The target was a bacterial HIT domain-containing protein, a member of the histidine triad family. The site took in a short helix near its N terminus, several surrounding loops and the strands that carry the histidine motif. The binder was a 66-residue helical minibinder.

Target sequence: MKEDKSKCILCEEVDIDFRKKHPRWIADLRVSTAFLASNQICRGYTVLIYNKAHVTELFQLEKEDRTAFLEDSVKVAKAIYDAYHPHKMNYELLGNLVPHLHWHIIPRQKKDPLELHWPIWGKDYTEVRLSDEEYGEIIKEIKAHLL

Starting binder: MSRDAEERLLDFFARNPEVYEIIREYAHRFDELVAALLALARARGLDVTEEDVREFVREYGSDFAQ

Computed backbone of the complex, before any changes:
Amino acid sequence: MKEDKSKCILCEEVDIDFRKKHPRWIADLRVSTAFLASNQICRGYTVLIYNKAHVTELFQLEKEDRTAFLEDSVKVAKAIYDAYHPHKMNYELLGNLVPHLHWHIIPRQKKDPLELHWPIWGKDYTEVRLSDEEYGEIIKEIKAHLL
Amino acid sequence: MSRDAEERLLDFFARNPEVYEIIREYAHRFDELVAALLALARARGLDVTEEDVREFVREYGSDFAQ
């Protein structure tokens, strides 16, 4: 048996041979990859995954990579903001279940189903899944505002 | 992965909180995660292939990450 090179689930998602084939791939940023979340409870909700290595804490990154990772989140958030004009962007860096660094970039509207002051986590609600065509439309809208 | 397999796996994840225990245990061992999810899915009566589960985890991994 050759050595098992198993990776974490986010490493697999951002793998260079897979990520651009991912049906909800949006873009590669400087040190991370953006995918549209399948749950569109908040239209434009995007996950941004660090793509240079399996790293689990911000302080483990060299300053240049850490700065780029933050700037990647800013670029994605601005693109979403320009596309959908939410009341507030939420930037969430969690990792309790899967520790590989990733941002949840969540555009919050005043009237979203979760009420503005609650995060989406830990609340009971029905996830919002869309058709392939609708995912494609959102992806195109966000990509149009990147750069 | 077929649309039918995808929808069945989404429903399976929604109905079986055990999947999150499996994810917590195997998150850094992708092949073992796929094997464990496949075993649970089959124990719950889903007719899905290993490749269906593998593709599903690759496409939805970040949706389960918190």

All structures and outcomes here reflect how a prediction model saw the interface, and none was measured in a laboratory. Each mutant was compared with the parent sequence, meaning the best design up to that point.

The first mutant combined F30L and E59R. Binder F30 lay against target I9 and E12, with a backbone hydrogen bond to K7, while binder E59 touched target P23 and bonded through its backbone to H22 and R24. Computed binding stayed about level, and the parent sequence was kept. Leucine lost the I9 contact, but the backbone bonds at both positions survived, which may explain why even a charge reversal was tolerated.

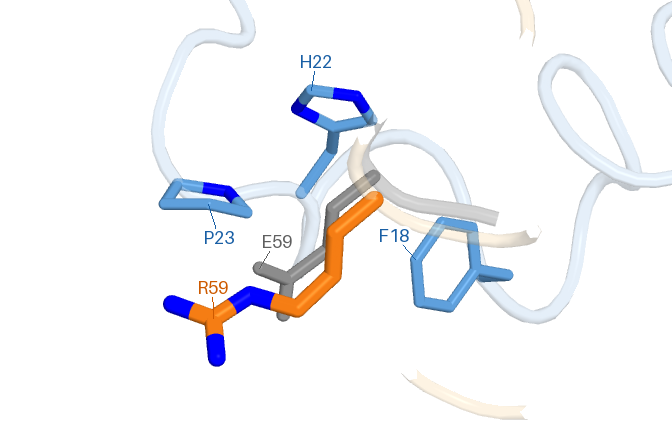
E59R is shown near target F18, H22 and P23, with the old side chain in gray, the new one in orange and target residues in blue. Each close-up shows one of several predicted models, with close polar atoms joined by dashes; the discussion ignores those that don't recur across predictions.

Next came A27D with E59Q, changing the same glutamate and a binder loop alanine that touched target V98 and shared a backbone hydrogen bond with I9. The predicted effect was neutral, so neither was retained. Glutamine reproduced the glutamate's contacts, again suggesting that charge mattered little there. Aspartate gave up the alanine's contacts and only grazed target C8 and P99, a loss with no evident cost.

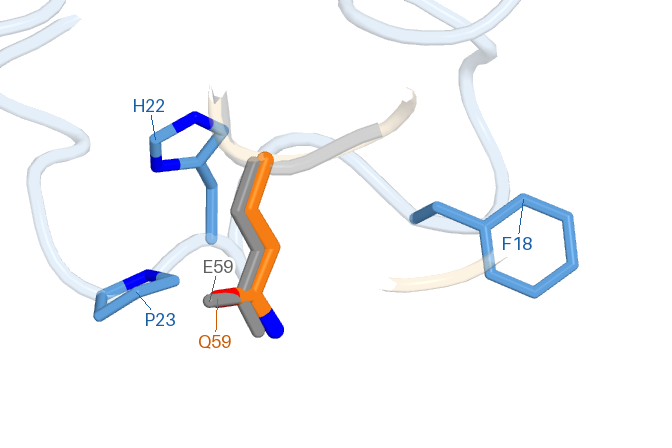
E59Q is shown beside target F18, H22 and P23.

G61A added a methyl group in the binder's fourth helix, where glycine had only skimmed target I9, L10 and E13. This mutant was expected to be a stronger binder and became the parent sequence. Alanine rested against I9 and E13. It probably filled a small gap between the helices, and its greater helical propensity may also have steadied the binder.

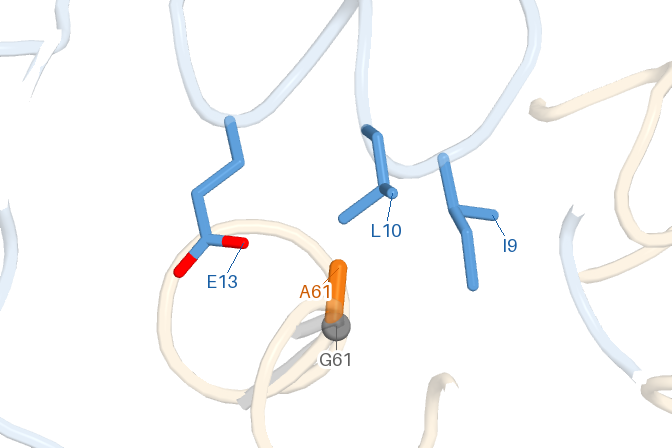
G61A is shown with target I9, L10 and E13.

A27S and R29A both fell in the loop before the binder's third helix, where A27 met target I9 and V98 and R29 leaned on target S6. Computed binding went up, and both were carried forward. Serine preserved the backbone bond to I9 and the V98 contact while fitting more closely against I9. Alanine left only faint contact with target S6, K7 and C8. A snugger loop, or the removal of a positive charge near K7, could account for the gain.

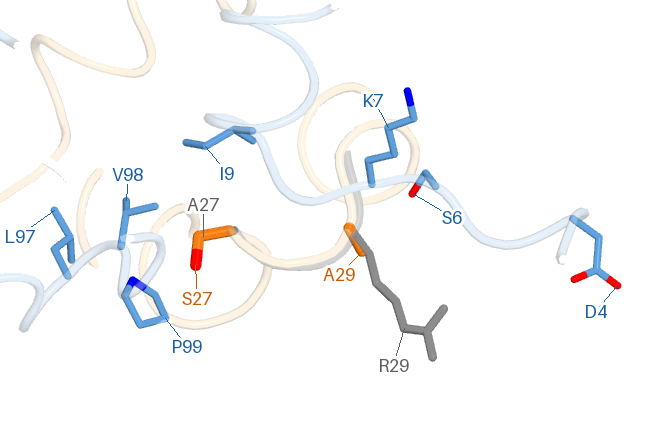
A27S and R29A are shown among target D4, S6, K7, I9, L97, V98 and P99.

R24E reversed the charge of a residue in the binder's second helix that lay against target L97. Predicted binding was essentially unchanged, and arginine stayed. Glutamate also touched L97, as did binder Y20. A leucine offers no charged partner, so the contact presumably used the hydrocarbon stem that both side chains possess.

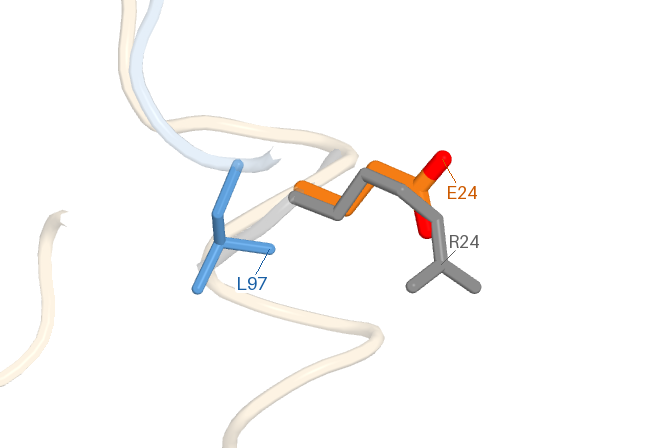
Binder R24E is shown next to target L97.

The following mutant paired L33V with R58L. Binder L33 touched target I9, and binder R58 formed a salt bridge with target E12 while reaching F18. The pair was predicted to boost binding and entered the parent sequence. Valine still met I9, and leucine lay across E12 and F18, although the salt bridge was gone and binder L10 left target R129. Nonpolar contact may have served as well as an exposed ion pair, but the gain could not be assigned to either replacement.

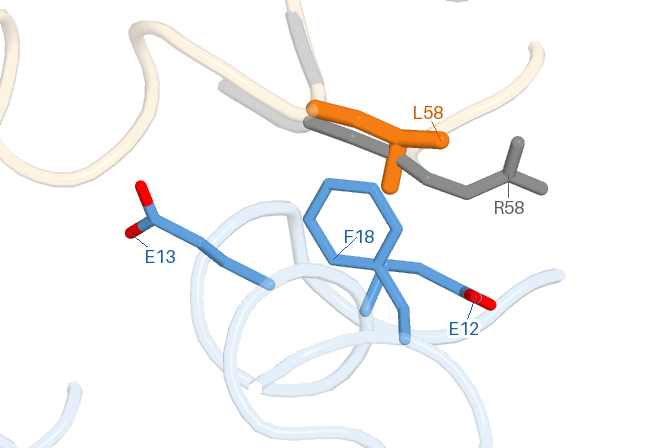
R58L is shown facing target E12, E13 and F18.

I23T and D31T introduced threonines at a binder isoleucine on the fringe of target I9, L97 and V98, and at an aspartate that touched target S6 and bonded to it through the backbone. The mutant was predicted to bind worse and was dropped. T23 stayed peripheral and T31 added a hydrogen bond to S6, but the binder's tail lost bonds from A65 to target H104 and from Q66 to N96. The local contacts did not explain the decline, though a polar residue at 23 might have loosened the binder's own core.

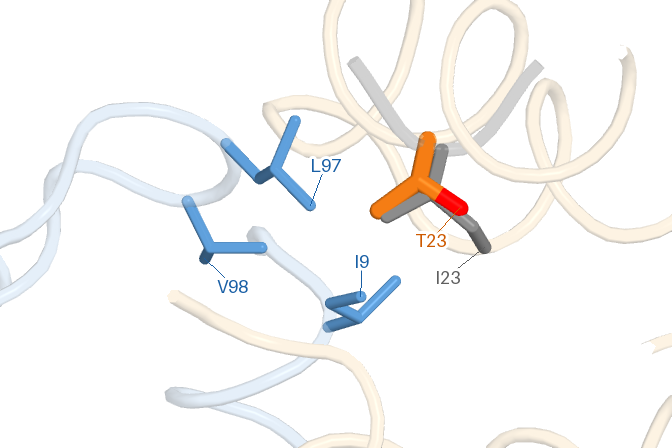
I23T is shown near target I9, L97 and V98.

H28M was tested with L58T. Binder H28 shared a backbone hydrogen bond with target C8, and binder L58 covered target E12 and F18. Computed binding went down sharply, leaving the parent sequence in place. Methionine met target H54 and P99 without the C8 bond, and threonine kept only F18. Binder F30 and D31 also lost their bonds to target S6, and S27 its close fit to I9, suggesting that the loop had been unseated.

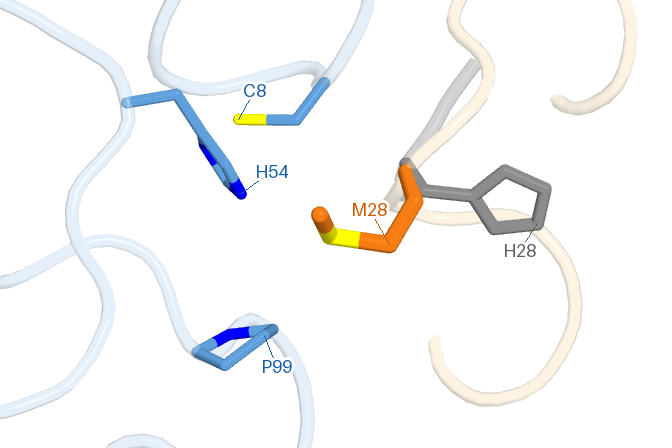
H28M is shown with target C8, H54 and P99.

F30Y added a hydroxyl to the binder ring that lay on target I9 and E12, at a position whose backbone bonded to S6 and K7. The predicted effect was negligible, and phenylalanine was kept. Tyrosine made the same contacts, so the hydroxyl apparently had room but found no useful partner.

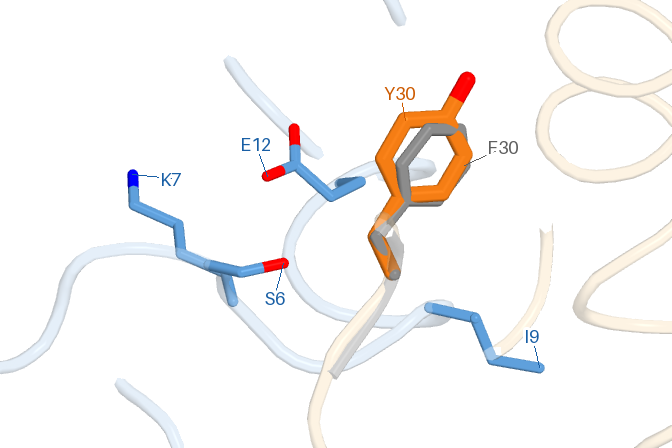
F30Y is shown beside target S6, K7, I9 and E12.

Y60F and A61L altered neighbors in the binder's fourth helix, the tyrosine touching target S38 and the alanine touching I9 and E13. This mutant was expected to be a much weaker binder and was set aside. Phenylalanine still met S38, but leucine kept only I9. Binder S62 lost its backbone bond to target E13 and its contact with V47, and binder D63 lost its salt bridge to target R24. Leucine may have been too large and displaced the helix, although it was not tested alone.

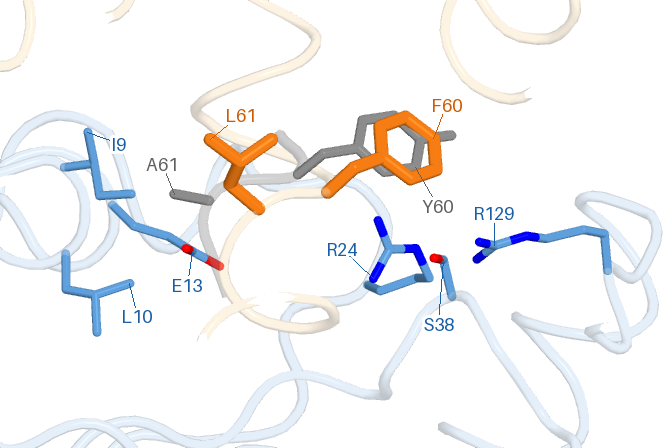
Y60F and A61L are shown among target I9, L10, E13, R24, S38 and R129.

L58Q put a polar amide in place of the binder leucine on target E12 and F18. Computed binding held steady, and the parent sequence stood. Glutamine kept both contacts and added a hydrogen bond to the E12 backbone. The position therefore seemed to accept a neutral side chain of suitable reach, whether polar or not.

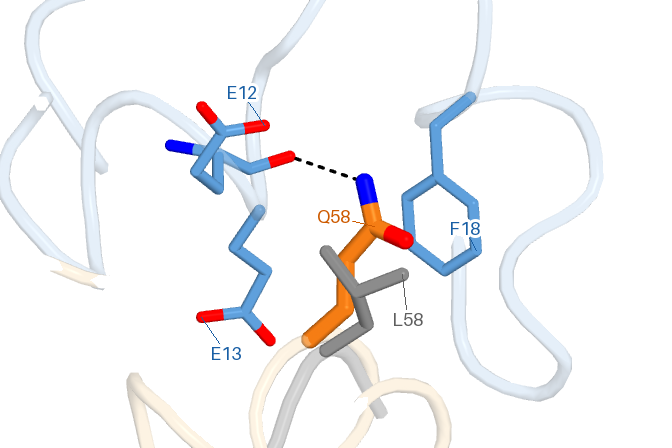
L58Q is shown facing target E12, E13 and F18.

I23M with L58W changed that same leucine along with the binder isoleucine at the edge of target I9, L97 and V98. The predicted effect was negative, and both were discarded. Methionine remained marginal, whereas tryptophan spread over target E12, E13, F18 and H22 and bonded to the E12 backbone. The broader contact did not explain the result, which might have reflected crowding by the ring or disturbed binder packing at 23.

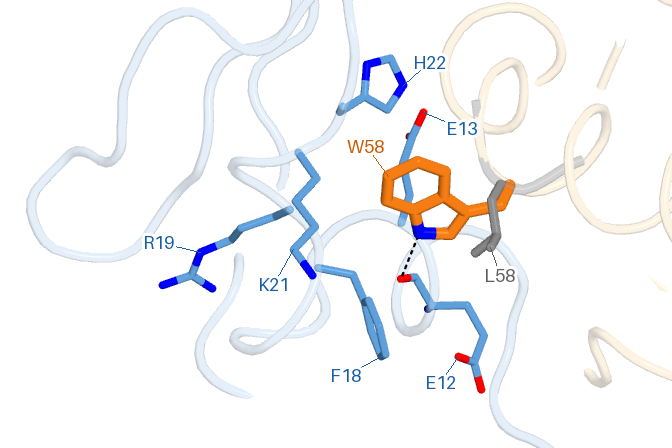
L58W is shown with target E12, E13, F18, R19, K21 and H22.

D31Y and Y60G replaced the binder aspartate bonded to target S6 and the tyrosine resting on target S38. Together they were predicted to diminish binding, so neither was adopted. Y31 met target E3 instead of S6, and G60 merely brushed E13. Either lost contact could have mattered, and glycine may also have made the fourth helix less stable.

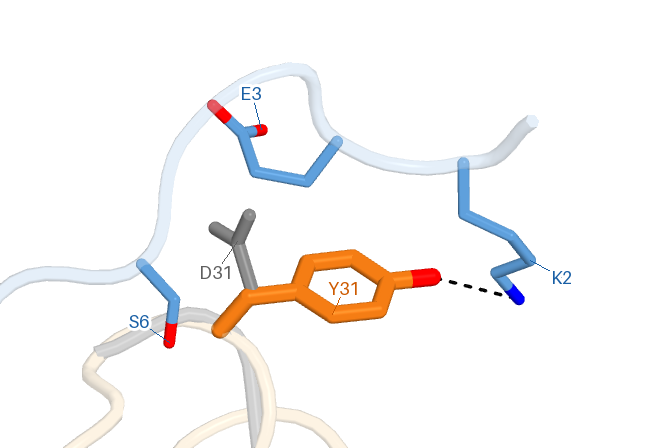
D31Y is shown near target K2, E3 and S6.

A61Y was combined with Q66N. Binder A61 sat against target I9 and E13, while the terminal Q66 touched target L97 and W121 and made backbone bonds with G95, N96 and L97. Computed binding fell steeply, and the mutant was abandoned. Tyrosine met target L10 instead of the alanine's partners, and asparagine lost the G95 bond and the nonpolar contact with L97. Binder L58 also left target F18, and S62 lost its backbone bond to E13. As with leucine, bulk at 61 plausibly shifted the helix, though the shortened terminal side chain may have contributed.

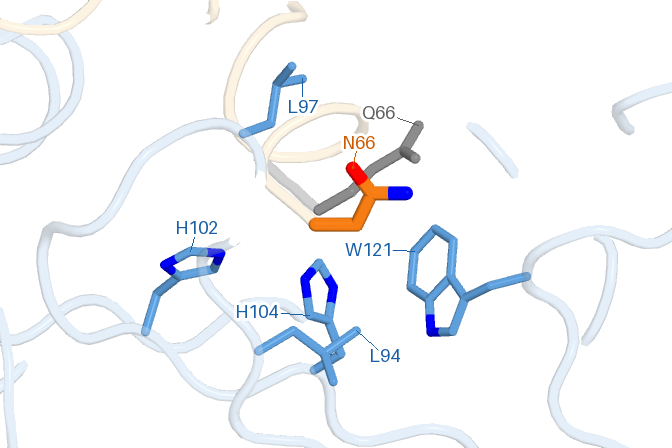
Q66N is shown with target L94, L97, H102, H104 and W121.

R24A trimmed the binder arginine that lay along target L97. The mutant was predicted to bind about as well as the parent sequence, which was retained. Alanine hardly reached L97, while binder L10 regained contact with target R129. Taken with R24E, this suggested that neither the charge nor the length of this side chain contributed much.

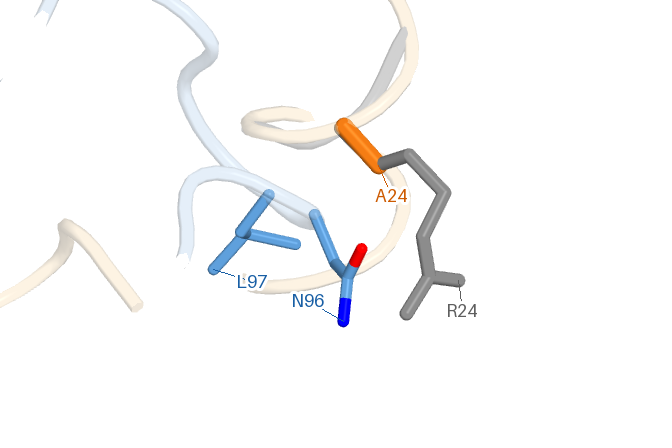
Binder R24A is shown beside target N96 and L97.

L58E placed a carboxylate at the binder position covering target E12 and F18. The predicted effect was strongly negative, and leucine stayed. Glutamate left both residues and formed a salt bridge with target K5. Since the similarly shaped glutamine had been tolerated, repulsion from target E12 and E13 was the likely cause, and the new ion pair evidently did not compensate.

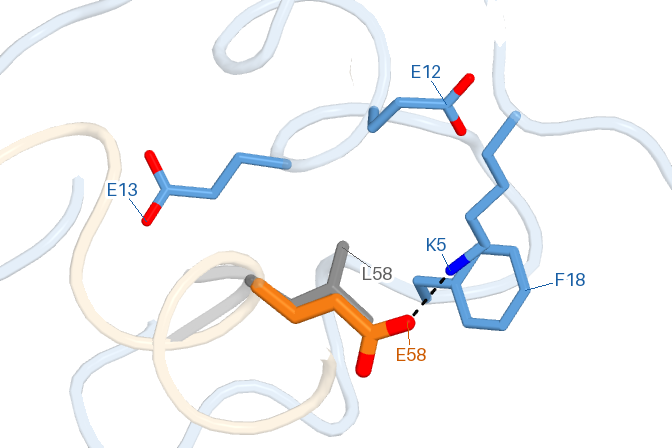
L58E is shown with target K5, E12, E13 and F18.

L58V and D63E shortened the leucine on target E12 and F18 and lengthened binder D63, which hydrogen bonded to target S38 and formed a salt bridge with target R24. Computed binding went down, and the pair was not kept. Valine lost F18 and only skirted E12, E13 and H22. Glutamate kept the S38 bonds and reached target A37 and N39, but gave up the salt bridge, while binder A65 lost its bond to target H104. Side-chain reach may have been mismatched at either position.

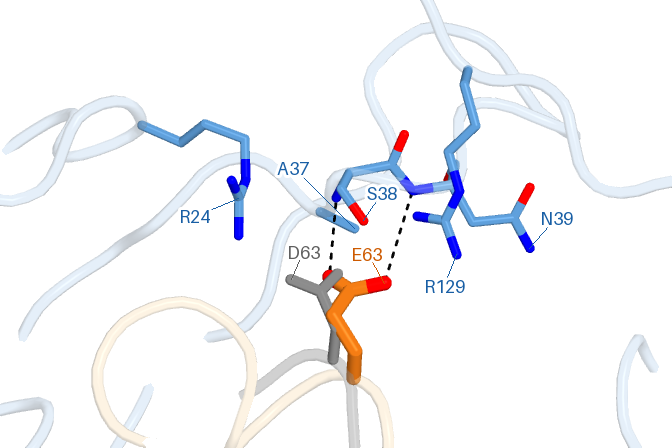
D63E is shown among target R24, A37, S38, N39 and R129.

R3K with I23P changed the binder arginine paired with target D132 and the isoleucine bordering target I9, L97 and V98. This mutant was predicted to bind far worse and was rejected. Lysine preserved the salt bridge and proline stayed peripheral, but binder S27 lost its close fit to target I9 and A65 its bond to H104. Proline cannot donate a helical backbone hydrogen bond, so distortion of the second helix was a plausible cause.

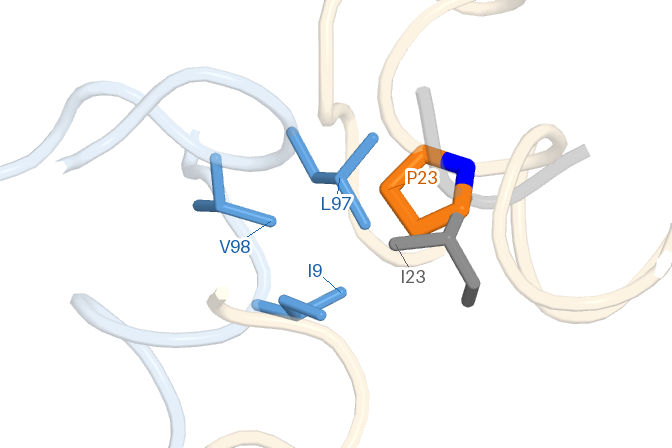
I23P is shown near target I9, L97 and V98.

A29P and V33I replaced a binder loop alanine in faint contact with target S6, K7 and C8, and the valine touching target I9. The pair was predicted to diminish binding greatly, and the parent sequence remained. Isoleucine still touched I9 and proline grazed K7, yet binder S27 lost its backbone bond to I9 and its contacts with I9 and V98. Proline may have forced the loop into another shape, although the isoleucine could not be ruled out.

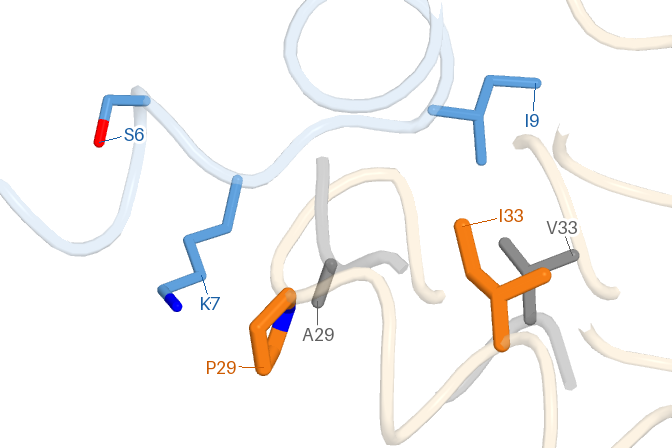
A29P and V33I are shown with target S6, K7 and I9.

The best design overall was the one produced by the L33V and R58L mutant, which also carried G61A, A27S and R29A. It was expected to be a much stronger binder than the starting design, and its interface was predicted with confidence.

Final binder: MSRDAEERLLDFFARNPEVYEIIREYSHAFDEVVAALLALARARGLDVTEEDVREFVLEYASDFAQ

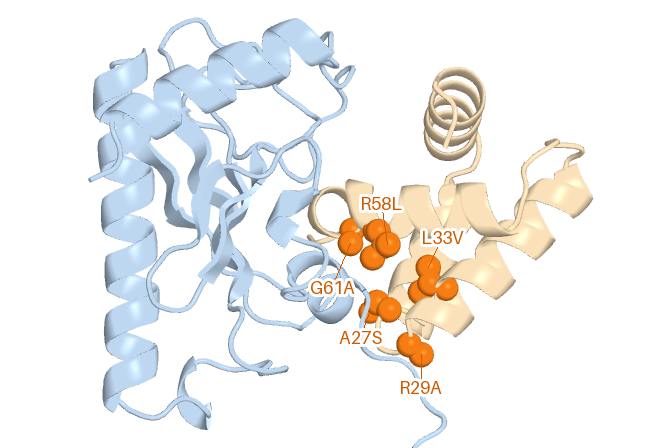
The final complex is shown with the target in pale blue, the binder in pale orange and the side chains that differ from the start as orange spheres.

Overall, the predictions favored a close fit around target I9, supplied by binder S27, F30, V33, V57 and A61. Alanine at 61 was the one gain traced to a single replacement, and both mutants with larger residues there fared much worse. At binder 58, they favored an uncharged side chain long enough to reach target F18, such as leucine or glutamine, and strongly disfavored glutamate beside target E12 and E13. Binder 30 accepted either phenylalanine or tyrosine, while positions 24 and 59 tolerated changes of charge.

The favored design also kept backbone bonds from its 27 to 31 segment to target residues 6 to 9, and polar contacts from binder S62 to target E13 and from D63 to target R24 and S38. Its A65 and Q66 tail lay against target H104, W121 and the 95 to 98 loop. On the weaker evidence of paired replacements, the predictions argued for retaining binder I23, H28, Y60 and D63, and against proline at 23 or 29 or any added bulk that could lift the fourth helix off the target.